# Substitutions in a minibinder against 2,5-dichloro-2,5-cyclohexadiene-1,4-diol dehydrogenase

The target, a dehydrogenase from Pseudomonadota: MTHANSFAGKVVLVTGAASGIGRAVSAAFANEGATVVVADMQVDAGEQVVADLRSRGTDASFFRADVSDPQACLALVGHIRKHYGRLDAACNNAGIADGPTPPATHEVPVEHWRRMIDIDLSGVFYCLQAELPLMLETGGGAIVNTASLQSYISFPRTAAYTAAKHGVLGLTKTVAKEYGAQGIRCNAVAPGIVDTPLTHDILVDQRWRNVLEEKIPLGRTATPEDIARVMVWLCSPASEYVNGACLPVDGGFLA

The 82-residue starting binder: ATLDDIWEEFEKLNDDDDEEFIMQLILALGSGGIMVYDDDGNYYYYTVSDLADEENLKEAKSKINDQLFKLVKELEERQAKQ

The site was mostly loops and helices. Binder helices 1 and 2 gathered around target W208, with helix 2 also reaching target F155. Strand 1 paired with the backbone of target A97 and G99, and helix 4 lay across target P100 and L198.

All structures and effects were computed, not measured. Each candidate was made from the parent sequence, the best design up to that point.

## G30S and G32N

These glycines, in helix 2 and the following loop, only grazed the target, both near its L198. Introducing G30S and G32N was predicted to leave binding about the same, and neither was kept. N32 settled against target G95, while S30 made only glancing contacts, apparently too little to matter.

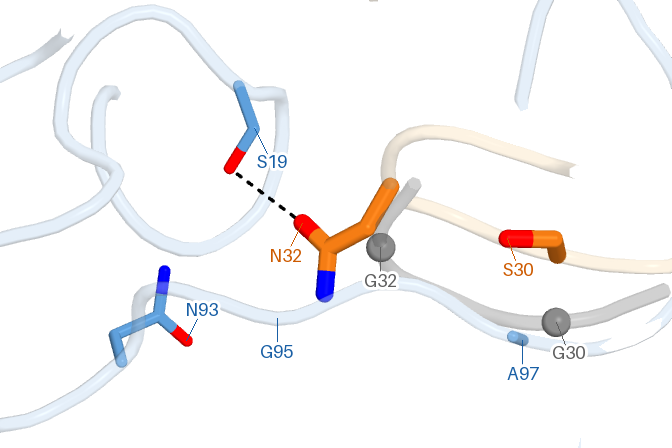
G30S and G32N near target S19, N93, G95 and A97, with old side chains gray, new ones orange and target residues blue. Each close-up shows one of several predicted models, with close polar atoms joined by dashes; the discussion ignores those that don't recur across predictions.

## F21M

F21, in helix 2, rested on target W208. Bearing F21M, the binder was predicted to bind less strongly. The pose shifted, M21 merely brushed target P156, and binder I22 left target V211 and K215. The aromatic contact probably helped position the helix.

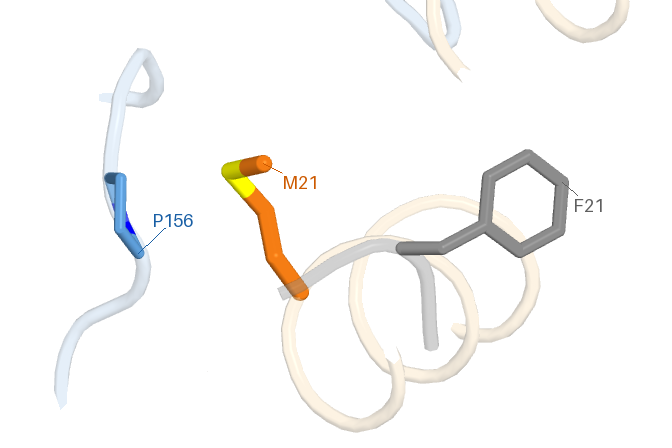
F21M near target P156, with the old binder laid onto the new pose.

## D4I

D4, in helix 1, formed a salt bridge with target R207, close to the like charge of target D205. D4I gave a severely compromised predicted affinity. The variant could not be placed reliably, so its contacts were unknown, but the bridge may have outweighed the neighboring repulsion.

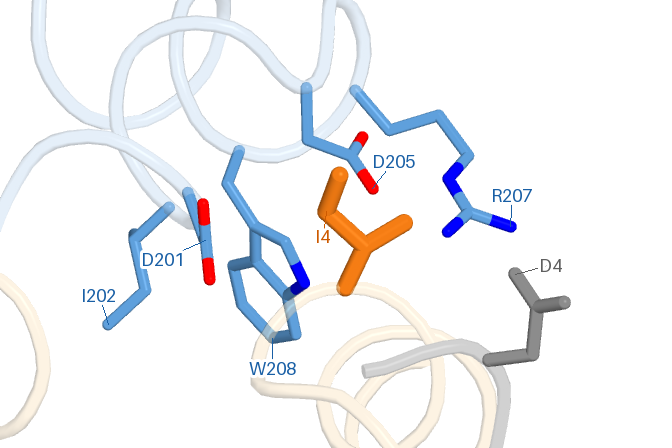
D4I laid onto the earlier pose, beside target D201, I202, D205, R207 and W208.

## I34L and I64L

I34, in strand 1, touched target D98, G99 and L198, while I64, in helix 4, touched target P100 and L198. With both changed to leucine, the modelled hold was tighter, and this became the parent sequence.

L34 retained target L198 and L64 retained target P100. Binder Y37 gained a hydrogen bond to the backbone of target T101, and binder V48 replaced G33 as backbone partner to target G95. Moving the side-chain branches may have let the binder settle differently, though neither substitution was tested alone.

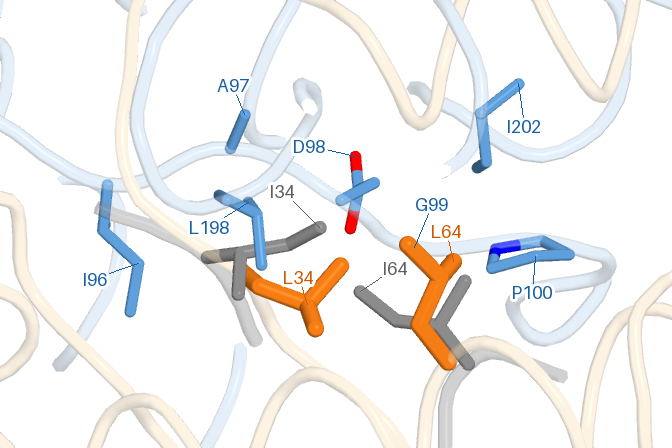
I34L and I64L beside target residues I96 to P100, L198 and I202.

## D17F and G30S

Neither D17 nor G30, both in helix 2, had a steady target contact. Against the parent sequence, the D17F and G30S candidate ranked higher for predicted binding, and both were carried forward.

F17 found no steady partner and S30 only skimmed target G192, although binder Y37 gained a hydrogen bond to target H112. The direct contacts did not explain the gain, and G30S had brought none when paired with G32N.

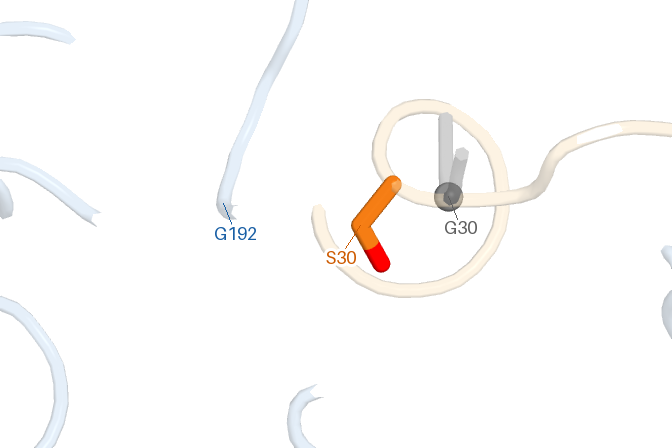
G30S beside target G192.

## F10L and Y37L

F10, in helix 1, lay on target W208. Y37, in strand 1, touched target P103, P109 and H112, hydrogen-bonding to the histidine. Introducing leucine at both was predicted to lower binding. L10 still reached target W208, but L37 kept only target P103. Losing the tyrosine's reach and hydroxyl was a plausible cause, though F10L may have contributed.

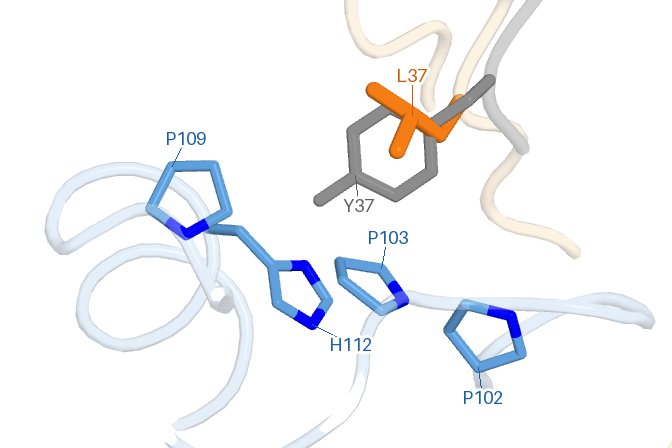
Y37L near target P102, P103, P109 and H112.

## Q24R

Q24, in helix 2, made only light contact with target P100, T101 and P156. Bearing Q24R, the binder was predicted to bind more strongly, and it became the parent sequence.

R24 lay against target F155 and R157 and hydrogen-bonded to the backbone of target P156. Arginine offers a long aliphatic stem tipped with hydrogen-bond donors, which seemingly more than paid for approaching the positive charge of target R157.

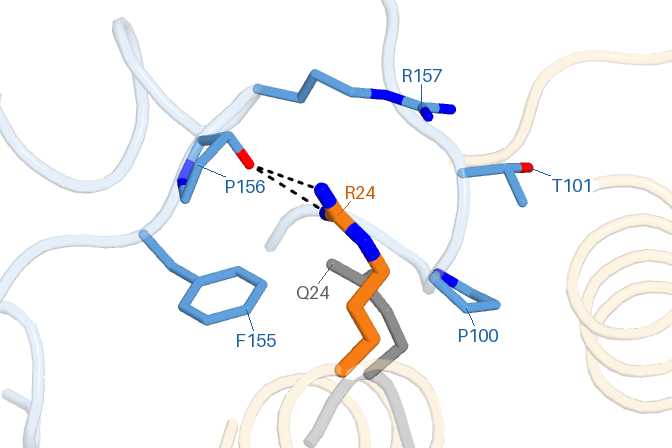
Q24R with target P100, T101, F155, P156 and R157.

## M23V and L71Y

M23, in helix 2, contacted target F155 and F253, and L71, in helix 4, met target T101. Together, M23V and L71Y gave a much poorer predicted affinity. Y71 kept its partner, but V23 lost target F253. Short, beta-branched valine may have suited neither the gap nor the helix, although the tyrosine could share the blame.

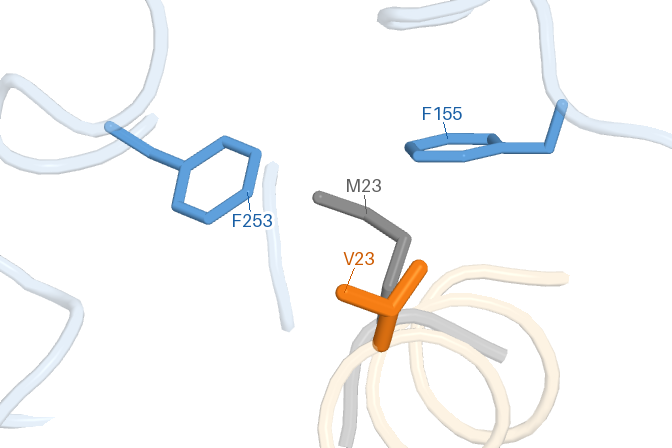
M23V beside target F155 and F253.

## Q67N and L68Y

Q67 and L68, in helix 4, sat on target P100, and Q67 hydrogen-bonded to target T101. With Q67N and L68Y, the modelled hold was far looser. The shorter N67 lost that hydrogen bond, and Y68 left the proline to pack and hydrogen-bond with target W208. The new contact apparently could not replace the grip on this loop.

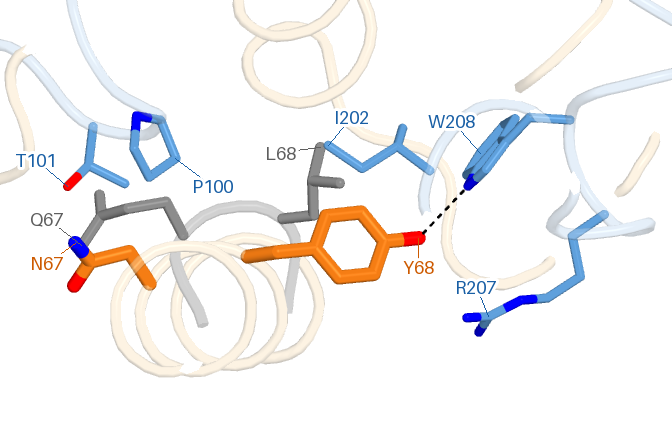
Q67N and L68Y among target P100, T101, I202, R207 and W208.

## R24A and M35Y

R24 engaged target F155 through R157, while M35, in strand 1, paired with the backbone of target A97 and G99 and touched target H112. The R24A and M35Y candidate ranked below the parent sequence for predicted binding.

Y35 preserved the pairing and added target I96, R115 and M116, whereas A24 kept only target F155. Given the Q24R result, losing the arginine probably cost more than any extra packing returned.

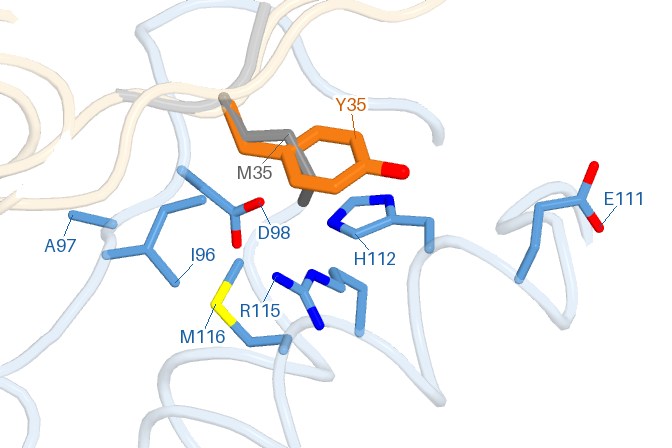
M35Y with target I96, A97, H112, R115 and M116.

## K61I

K61, in helix 4, leaned on target L198 and formed a salt bridge with target D201. Introducing K61I was predicted to lower binding sharply. I61 made no lasting target contact, suggesting that both the length and the charge of lysine had been useful.

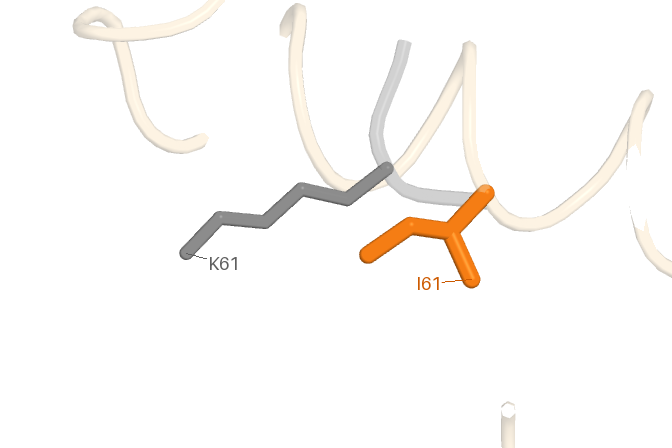
K61I with the old binder laid onto the new pose and no target residue near enough to draw.

## E20G and L34Q

E20, in helix 2, rested on target F155, while L34, in strand 1, now only brushed target I96, A97, G99 and L198. Bearing E20G and L34Q, the binder was expected to bind far less strongly. G20 lost its contact and Q34 grazed only target A97. Glycine may have loosened the helix, and glutamine may have suited its largely nonpolar surroundings poorly.

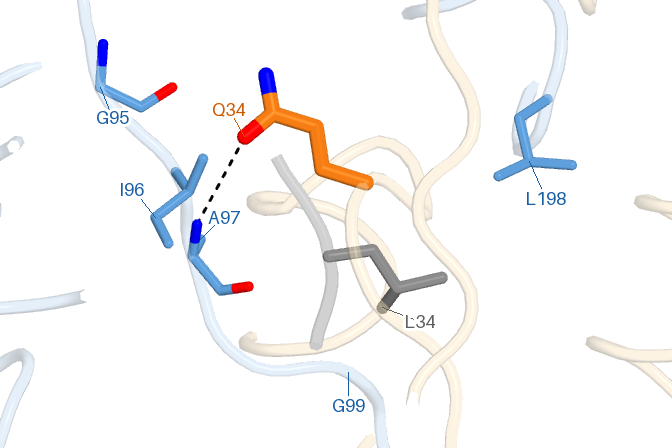
L34Q near target G95, I96, A97, G99 and L198.

## F21W

Binder F21 still lay against target W208. Replacing it with tryptophan gave a reduced predicted affinity. W21 kept that contact, but binder L25 lost its own with target W208. Since methionine had also fared worse, the position seemed to favor a ring of phenylalanine's size.

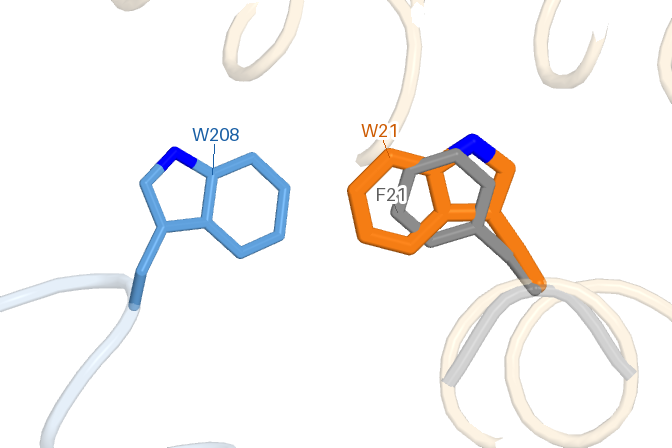
F21W beside target W208.

## S31L and M35H

S31, in the loop before strand 1, touched and hydrogen-bonded to target Y161, and M35 met target A97, G99 and H112. With S31L and M35H, the computed hold was looser. L31 still touched the tyrosine but lost the hydrogen bond, while H35 gained one to target H112. The serine hydroxyl may have mattered, though both candidates replacing M35 had fallen short.

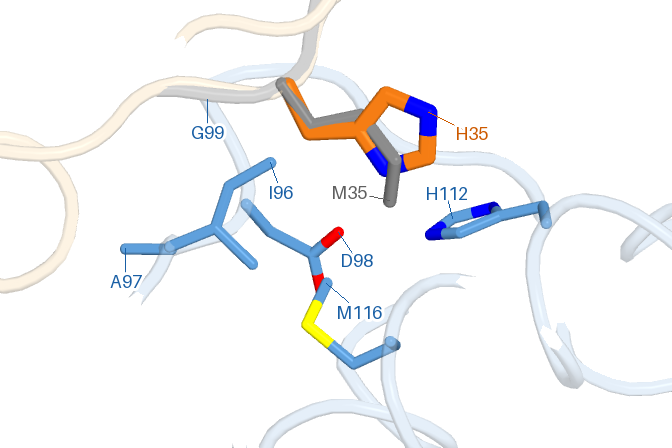
M35H with target residues I96 to G99, H112 and M116.

## L29R and E74D

L29, in helix 2, nestled among target I193, T199, I202 and L212, and E74, in helix 4, formed a salt bridge with target R157. The L29R and E74D candidate ranked far below the parent sequence for predicted binding. R29 traded that packing for a hydrogen bond to target S148, and the shorter D74 lost the bridge. Placing a charge in a hydrophobic pocket was probably costly, but the two effects were not separated.

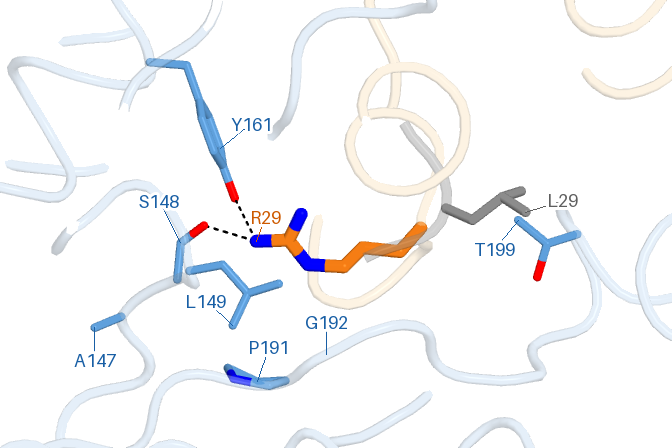
L29R among target S148, L149, Y161, P191, G192 and T199.

## The final design and the target's preferences

The best design was the Q24R candidate, which also carried I34L, I64L, D17F and G30S. Its predicted binding was far better than that of the starting binder, and its interface was modelled with confidence.

Its sequence: ATLDDIWEEFEKLNDDFDEEFIMRLILALSSGGLMVYDDDGNYYYYTVSDLADEENLKEAKSKLNDQLFKLVKELEERQAKQ

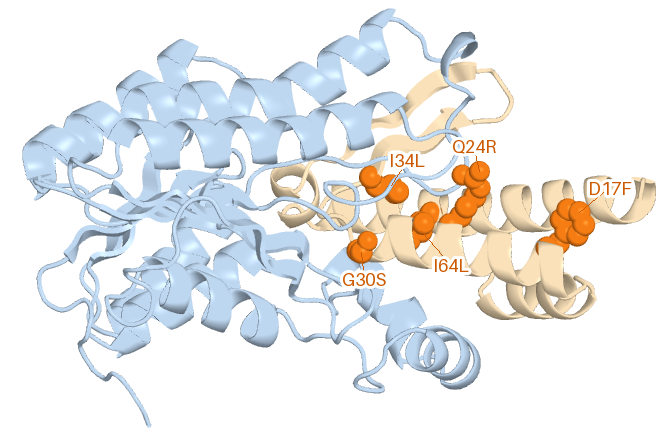
The final complex, with the target pale blue, the binder pale orange and side chains differing from the start as orange spheres.

The predictions favored a closely fitted hydrophobic face on helix 2: phenylalanine at 21 against target W208 and, judging from paired substitutions, methionine at 23 reaching target F253 and leucine at 29 in its nonpolar pocket. Leucines at 34 and 64 were favored as a pair, alongside M35 pairing with the target backbone and L68 on target P100.

Around this core, single substitutions supported an acid at 4 for target R207, lysine at 61 for target D201, and arginine at 24 for the backbone of target P156. Binder E20, S31, Y37, Q67 and E74 appeared worth keeping, though each was changed only in a pair. The predictions argued against replacing salt bridges with hydrophobic residues, putting charge in the pocket, or shortening side chains that reached a partner. Extra bulk or new contacts did not ensure better predicted binding when established contacts were lost.